Designing a nanobody against an Algimonas HPt domain

An aspartate on a loop stands out at this site, where the other target residues all lie in helices. The target is an HPt domain-containing protein from Algimonas, possibly just one domain of it, and the binder is a nanobody. All structures and effects on binding come from computer modelling, and none has been measured.

Target sequence: MSERQIDFDHLNKYVGGDVALTREIFGLFVHQTEMWGRGLDPASDDDVWESVTHSLKGSAKAVGAVNLATLCEAAEALVGDKRRMGARDVAVQNIEFAIEQIRTEIQRWEHAQSLKDLRGE

Starting nanobody: QVQLVESGGGLVRPGGSLRLSCAASGSISNVVARGWYRQAPGKQRELVARILRSGITKYADSVKGRFTISRDNAKNAVYLQMNSLKPEDTAVYYCNALLLGDGLYQYWGQGTQVTVSS

Predicted structure:
């Protein structure tokens, strides 16, 4: 059983169970992670790397994705003296995997909403 | 950083109309929702109207059919057209924006007074 990546209790503090608002937040999360993910390049200058990983961390915080936020914070530190050979490559792999897990949870959430619609709930 | 500024409030007789405007400074490309809330003396702040990034709108039952929310993305503005105003619409009206940036973050305007009285 995979661990849950989205903190729905965190989200409910902001959306109060509003399905339309929740769907909007998830849509923007997917858009932002696609946009910033294209810039997630181990060869980037330190400034670019910090900017992209910081932005992905912000997207993670919005959906309560603590695992992704932790990965992005650790990746953000891989600059200057702490930029070890291969460390950014591992960070990218881990971040990309965590994003895909979240997208899968969003798809499951959408499916659950569709089932409620069919049942009139 | 986003700043929201309301305008268009004032005194109007019952049955009259007002148009509120909310100009945003700064980038709102990460906006999830924009809206209008109101607070009458001694009451809690309540949602009046909301427009999502997608364009989907929501209204309080007490204003449906009388109020219309709209936006102009080129001017970075949101509007509330208020028709058939009633004394119970008297309140301070606040514009609001919910953004997805460093987490979820809400911005509020300073408020504009709307008074509906004979």
């Amino acid at each position: 059983m995979s661990e849950r990546q989205i903190d729905f209790d965190h989200l409910n503090k902001y959306v109060g169970g509003d399905v339309a608002l929740t769907r909007e937040i998830f849509g923007l999360f997917v858009h932002q992670t696609e946009m910033w993910g294209r810039g997630l390049d181990p060869a980037s200058d330190d400034d670019v790397w910090e900017s992209v990983t910081h932005s992905l961390k912000g997207s993670a915080k919005a959906v309560g994705a603590v695992n992704l936020a932790t990965l992005c914070e650790a990746a953000e530190a891989l600059v200057g003296d702490k930029r070890r050979m291969g460390a950014r490559d591992v960070a990218v792999q881990n971040i990309e995997f965590a994003i895909e897990q979240i997208r899968t949870e969003i798809q499951r959430w959408e499916h659950a909403q569709s089932l409620k619609d069919l049942r009139g709930e | 950083q986003v700043q929201l500024v309301e305008s268009g409030g004032g005194l109007v007789r019952p049955g009259g109309s007002l148009r509120l405007s909310c100009a945003a400074s700064g980038s709102i490309s990460n906006v999830v929702a924009r809206g209008w809330y109101r607070q009458a003396p001694g009451k809690q702040r309540e949602l009046v109207a909301r427009i999502l990034r997608s364009g989907i709108t929501k209204y309080a039952d007490s204003v449906k059919g009388r109020f219309t929310i709209s936006r102009d993305n080129a001017k970075n503005a949101v509007y509330l057209q208020m028709n058939s105003l009633k004394p119970e619409d008297t309140a301070v009206y606040y514009c609001n924006a919910l953004l997805l940036g460093d987490g979820l973050y809400q911005y509020w305007g300073q408020g504009t007074q709307v008074t509906v009285s004979s």

Residues are numbered sequentially along each chain, with no antibody numbering scheme. The aspartate is the target's D18. Its helical neighbours include the apolar L21, I25, L28, F29 and A62, along with Y14, E24, Q32, G58 and K61. Substitutions are always in the nanobody, and each trial is built on and compared with the best design so far.

1. V31 in CDR1 grazes the target's L28, and G101 in CDR3 grazes its G58 and S59. Is V31W/G101H predicted to favour or disfavour binding? It disfavours binding. W31 finds no lasting contact, and H101 only brushes G58. The binder's D102 loses its salt bridge to the target's K61, and its G103 loses a backbone hydrogen bond to G58, suggesting that CDR3 has shifted.

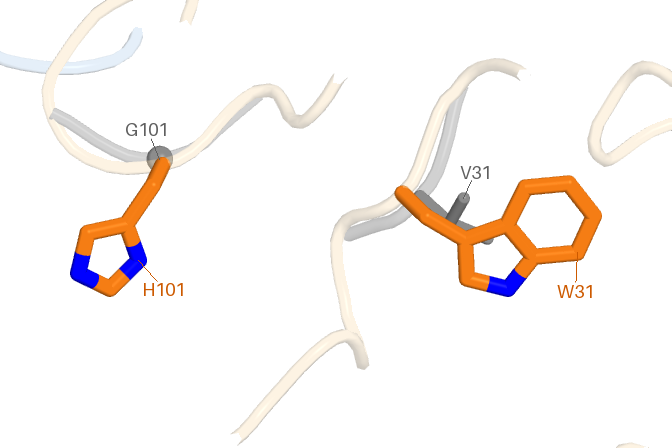
V31W/G101H, with no target residue near enough to draw; close-ups show old side chains in gray, new ones in orange and target residues in blue. Here and below, any dashes link polar atoms that lie close in one sampled model; a bond that most other predictions lack is treated as absent in the text.

2. L52 in CDR2 rests against the target's A20, L21 and E24, while G103 in CDR3 bonds backbone to backbone with its G58. Does L52R/G103E give the target a stronger predicted partner? No, a much weaker one. The model cannot place this binder reliably, so there are no contacts to explain the loss.

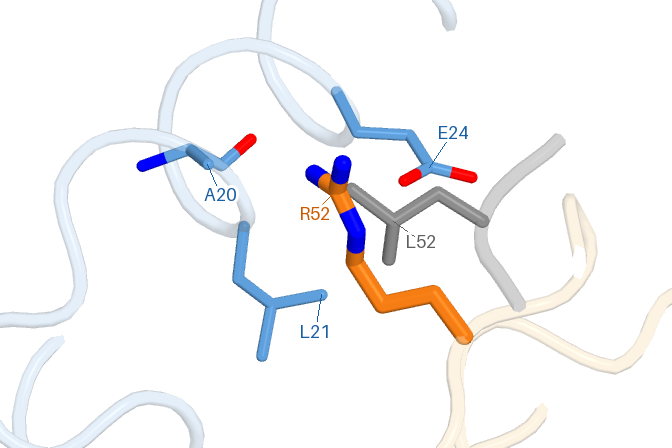
L52R beside the target's A20, L21 and E24.

3. K58 in CDR2 forms a salt bridge with the target's D18. L100 in CDR3 lies against the target's L28 and A62, its backbone hydrogen-bonded to Q32. Is K58I/L100M expected to improve binding, or is it a liability? It improves binding, and both substitutions carry forward. I58 only skims D18, but M100 keeps leucine's contacts and adds I25, F29 and closer packing with Q32. The longer, flexible methionine probably fills this largely apolar pocket better, though the pair is tested together.

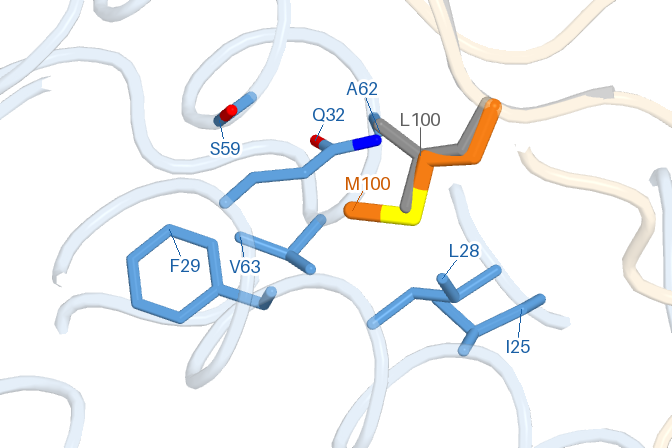
L100M among the target's I25, L28, F29, Q32 and A62.

4. In CDR3, L98 touches the target's L21, and M100 fills the pocket lined by I25, L28, F29, Q32 and A62. Is L98F/M100L predicted to be the better binder? No, it is predicted to be far worse. F98 adds the target's Y14 and V15, but L100 gives up I25 and F29. The emptier pocket may be costly, and the ring may fit poorly despite its extra contacts.

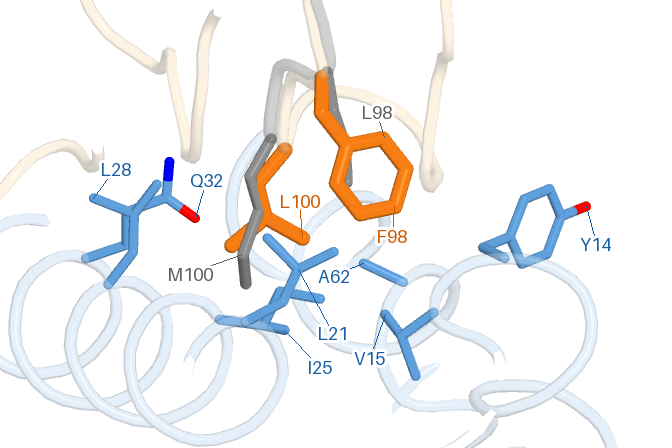
L98F/M100L with the target's Y14, V15, L21, I25, L28, Q32 and A62.

5. L52 now sits against the target's A20 and E24, and L98 against its L21. What does L52I/L98A do to the modelled strength of the complex? It weakens it greatly. I52 touches L21 and E24, A98 makes no stable contact, and the binder's S54 loses its hydrogen bonds to E24. Alanine is probably too short to cover L21.

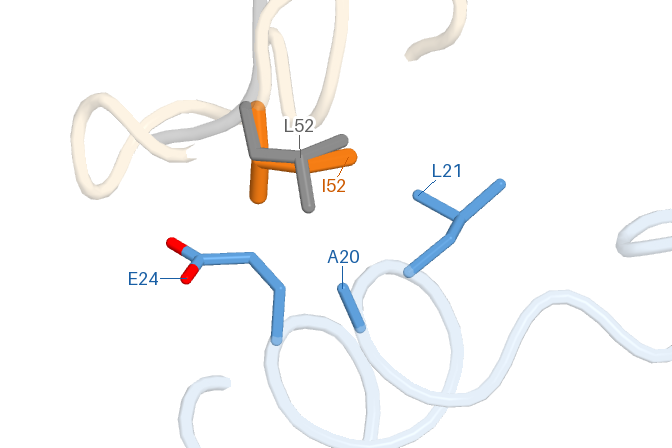
L52I next to the target's A20, L21 and E24.

6. M100 occupies its pocket, and L104, also in CDR3, nestles against the target's Y14, I25 and A62. Does the model find M100Y/L104I favourable for binding? No, unfavourable. I104 keeps the same partners, while Y100 exchanges Q32 for hydrogen bonds to the target's S59. The binder's D102 and G103 lose their holds on K61 and G58, so the rigid ring or the branched isoleucine may displace the loop.

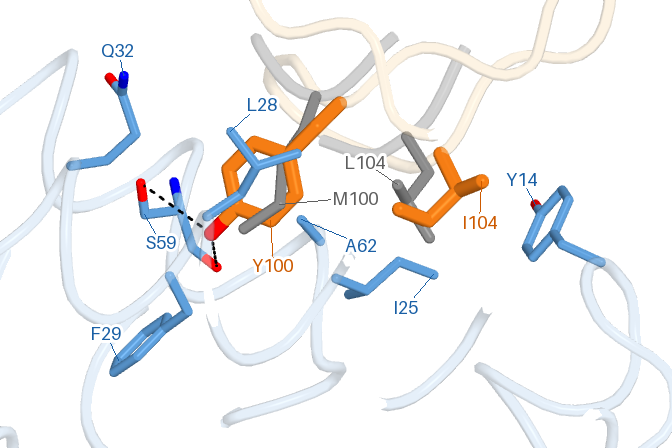
M100Y/L104I with the target's Y14, I25, L28, F29, Q32, S59 and A62.

7. M100 and L104 share the target's I25 and A62. Would M100F/L104K make a stronger partner in the model? No, a far weaker one. No trustworthy binding arrangement emerges. Putting a charged lysine against apolar surface is a plausible cause, but the phenylalanine may contribute.

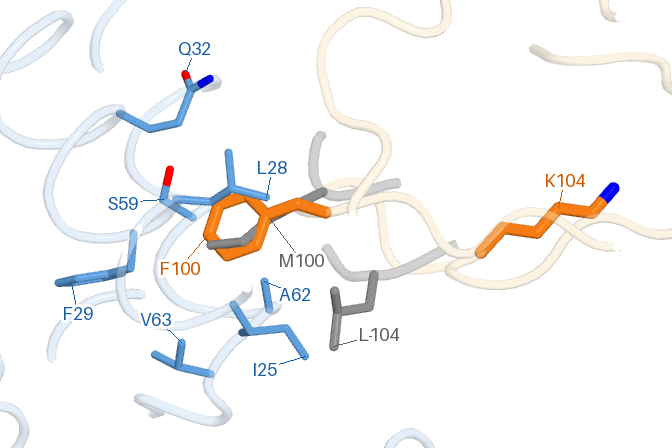
M100F/L104K, with target residues including I25, L28, F29, Q32 and A62.

8. G103 has no side chain and meets the target's G58 through a backbone hydrogen bond. Is G103Q a predicted improvement or a liability? It is a liability. Q103 loses the bond and only brushes G58 and A62, while the binder's V32 and L98 slip off L21. Two facing glycines let backbones come very close, and a side chain probably prevents that approach.

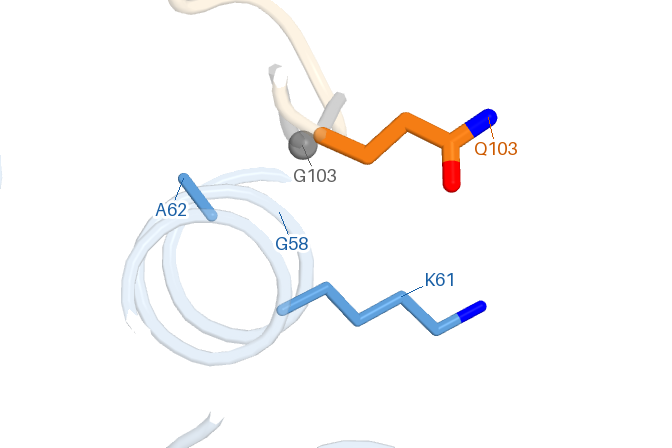
G103Q near the target's G58, K61 and A62.

9. L52 contacts the target's A20 and E24, and D102 in CDR3 pairs with its K61. Is L52I/D102K predicted to bind better? No, it is comparable, and is not kept. I52 touches A20, L21 and E24, and K102 turns to the target's H54, resting against it and forming a hydrogen bond. These contacts may offset the loss of the K61 salt bridge and of the bonds from the binder's S54 to E24.

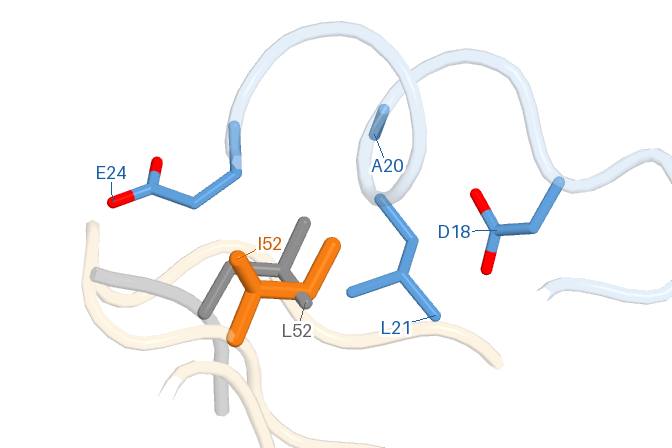
L52I with the target's D18, A20, L21 and E24.

10. I58 in CDR2 skims the target's D18, and Q106 in CDR3 skims its Y14. How does I58K/Q106N affect the computed strength of the complex? It strengthens it, and both substitutions are kept. The restored K58 regains its salt bridge with D18, the binder's L52 picks up L21, and N106 still only grazes Y14. Charge pairing is the likeliest reason, although the lysine is not tested alone.

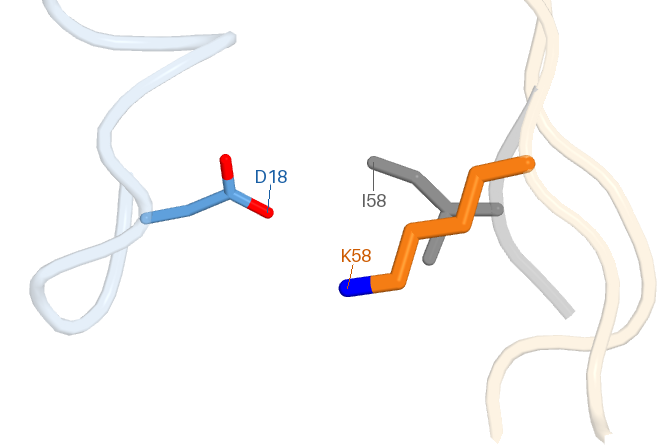
I58K facing the target's D18.

11. A33 in CDR1 is in marginal contact with the target's L21. Is A33S expected to favour or disfavour binding? It does neither, and alanine stays. S33 is just as marginal, so the added hydroxyl apparently has little to gain or disturb.

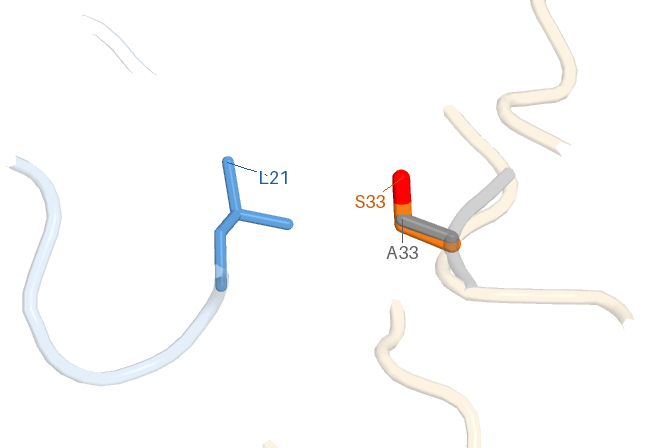
A33S beside the target's L21.

12. Y105 in CDR3 has no persistent contact with the target. Does Y105R offer the target a stronger predicted partner? Yes, and this becomes the best design so far. R105 has no persistent contact either, so the contacts do not explain the gain. An effect on loop shape or overall charge is possible.

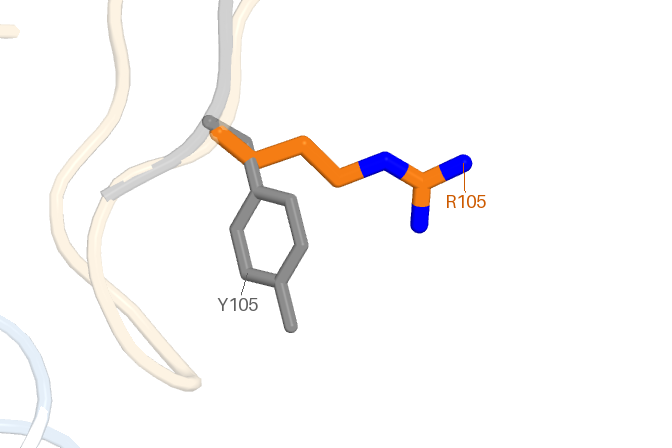
Y105R, with no target residue near enough to draw.

13. S54 in CDR2 hydrogen-bonds to the target's E24 through both side chain and backbone, and G103 bonds to its G58. Should S54R/G103S help or harm predicted binding? It harms it badly. R54 forms a salt bridge with E24 in place of serine's bonds, but S103 hardly reaches G58, and the binder's D102 and L98 lose K61 and L21. Even a small side chain at 103 may unseat CDR3, though the arginine could share the blame.

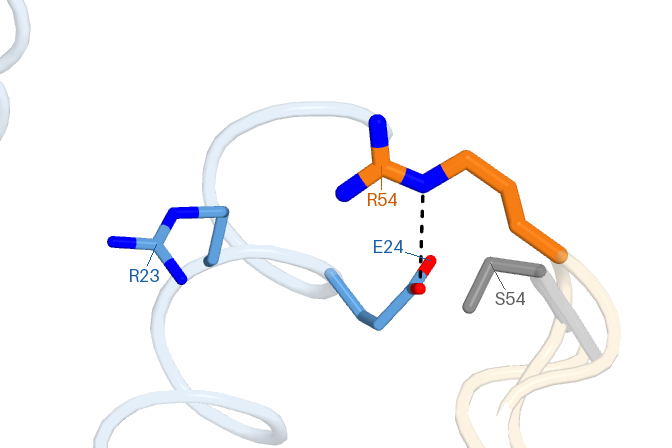
S54R with the target's R23 and E24.

14. G103 holds the target's G58, and L104 lies against its Y14, I25 and A62, now with a backbone hydrogen bond to Y14. Is G103L/L104N the better binder in the model? No, it is much worse. L103 has no stable contact. N104 bonds to the backbone of A62 but loses I25 and the bond to Y14. A polar amide probably replaces leucine poorly here, compounding the loss of glycine.

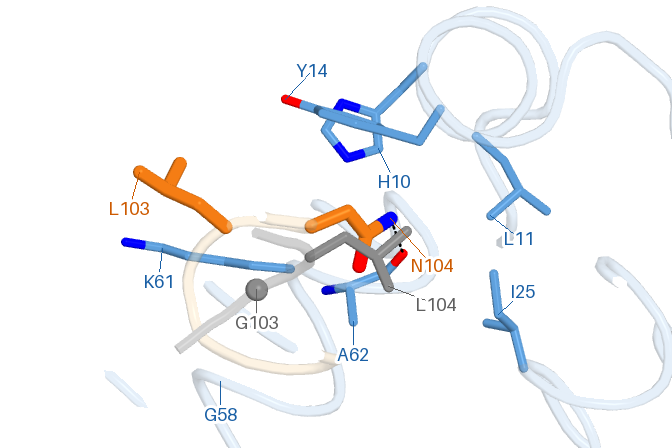
G103L/L104N with target residues including Y14, I25, G58, K61 and A62.

15. L52 covers the target's A20, L21 and E24. What does L52R alone do to the predicted strength of the complex? It weakens it. R52 keeps those partners and adds a salt bridge to E24, but the binder's L98 moves from L21 to Y14. The new charge pair may not repay the disturbed packing around L21.

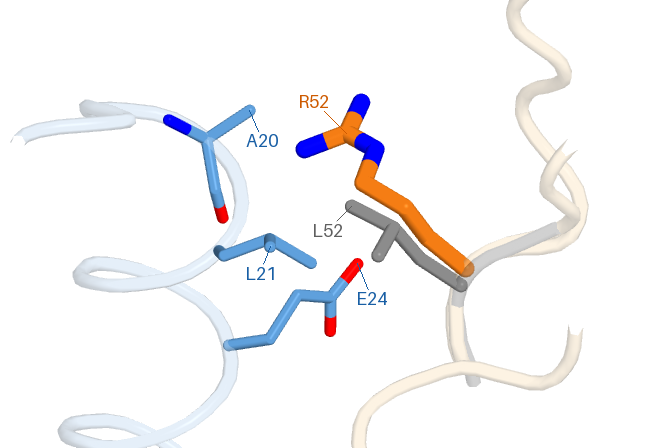
L52R against the target's A20, L21 and E24.

16. N30 in CDR1 lightly touches the target's L28 and Q32. Is N30Q computed to favour binding or disfavour it? Neither, so asparagine stays. Q30 brushes only L28, and the binder's V32 and R53 gain contact with E24. This position seems too peripheral for a slightly longer amide to matter.

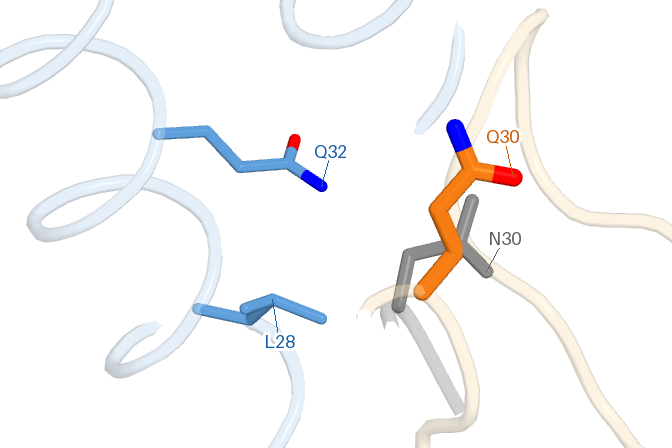
N30Q near the target's L28 and Q32.

17. V32 in CDR1 rests on the target's I25, and L98 on its L21. Is V32Y/L98W expected to make a stronger partner? No, a far weaker one. Y32 reaches L21 as well as I25, W98 leaves L21 for Y14, and the binder's L104 loses its backbone bond to Y14. The large rings probably crowd a space suited to aliphatic side chains.

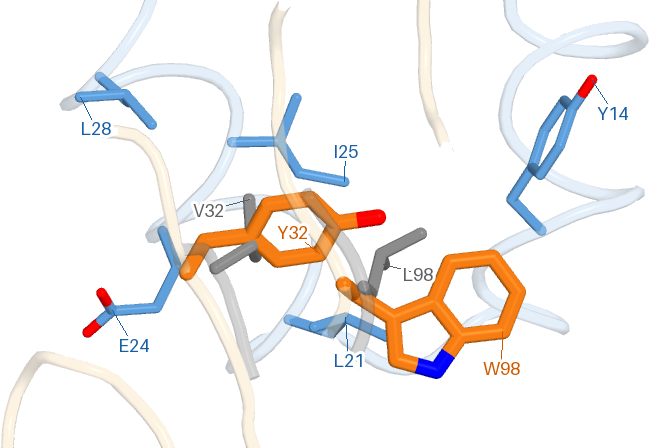
V32Y/L98W with the target's Y14, L21, E24, I25 and L28.

18. R50 in CDR2 forms a salt bridge with the target's D18, and G103 bonds to its G58. Is R50L/G103Y an asset or a liability for modelled binding? It is a severe liability. L50 merely grazes L21, Y103 finds no lasting partner, and the binder's L98 and D102 lose L21 and K61. Either the missing charge or the added bulk could be responsible.

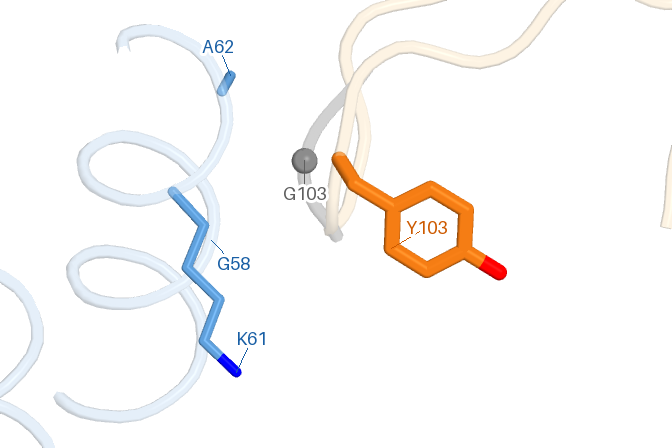
G103Y by the target's G58, K61 and A62.

19. The starting point again has G103 bonded to the target's G58. Is G103Y alone predicted to be the better binder? No, far worse. Y103 only skirts G58, K61 and A62, and both the backbone bond and the salt bridge from the binder's D102 disappear. Tyrosine thus suffices for a large loss, probably by holding the backbones apart, which leaves the cost of R50L unknown.

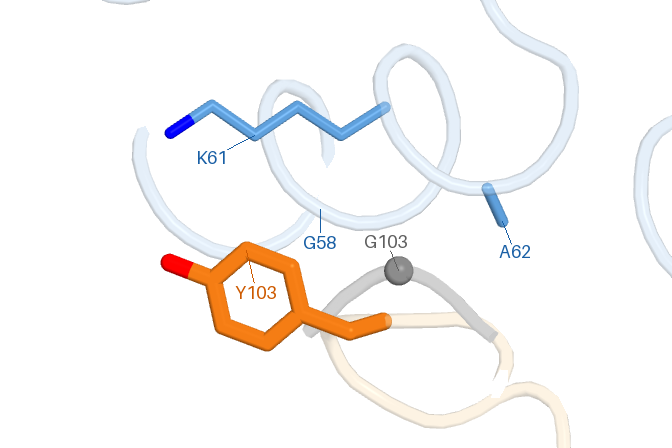
G103Y as a single substitution, with the target's G58, K61 and A62.

The best design overall comes from trial 12. It carries L100M/Y105R/Q106N, has a confidently modelled interface, and is predicted to bind far better than the starting nanobody.

Final nanobody: QVQLVESGGGLVRPGGSLRLSCAASGSISNVVARGWYRQAPGKQRELVARILRSGITKYADSVKGRFTISRDNAKNAVYLQMNSLKPEDTAVYYCNALLMGDGLRNYWGQGTQVTVSS

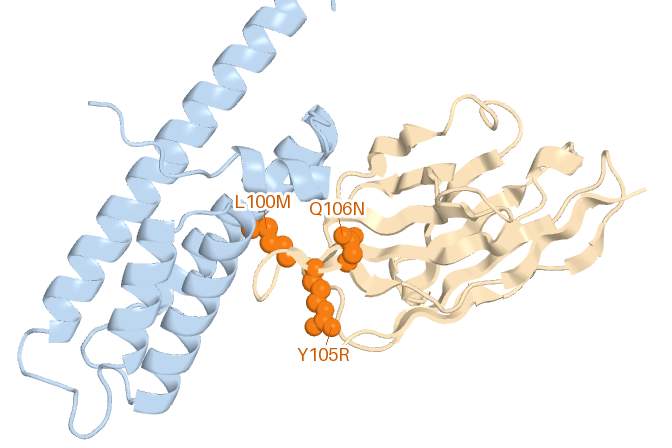
The whole final complex, with the target in pale blue, the binder in pale orange and side chains that differ from the start as orange spheres.

The predictions favour a CDR3 that lies close against the target's helices. The clearest preference is for glycine at binder position 103, opposite the target's G58: every design replacing it fares worse. Methionine at 100 appears best suited to the pocket of I25, L28, F29, Q32 and A62. Medium-sized aliphatic side chains cover the remaining apolar surface, with L98 on the target's L21, L104 on its Y14, I25 and A62, and V32 on its I25. The evidence for these apolar positions comes from paired substitutions.

In CDR2, the favoured design offers the positive R50 and K58 to the target's D18, the aliphatic L52 to its A20 and L21, and S54 as a hydrogen-bond partner for its E24. Arginine at binder position 105 helps without a steady contact, while the conservative changes at 30 and 33 make little difference. The salt bridge from the binder's D102 to K61 appears replaceable.

The predictions argue against any side chain at binder position 103 and against arginine at 52. More tentatively, they disfavour aromatic rings at 32, 98 or 100, alanine at 98, and polar or charged residues at 104. A new salt bridge or hydrogen bond is unlikely to pay if it costs the close fit of CDR3.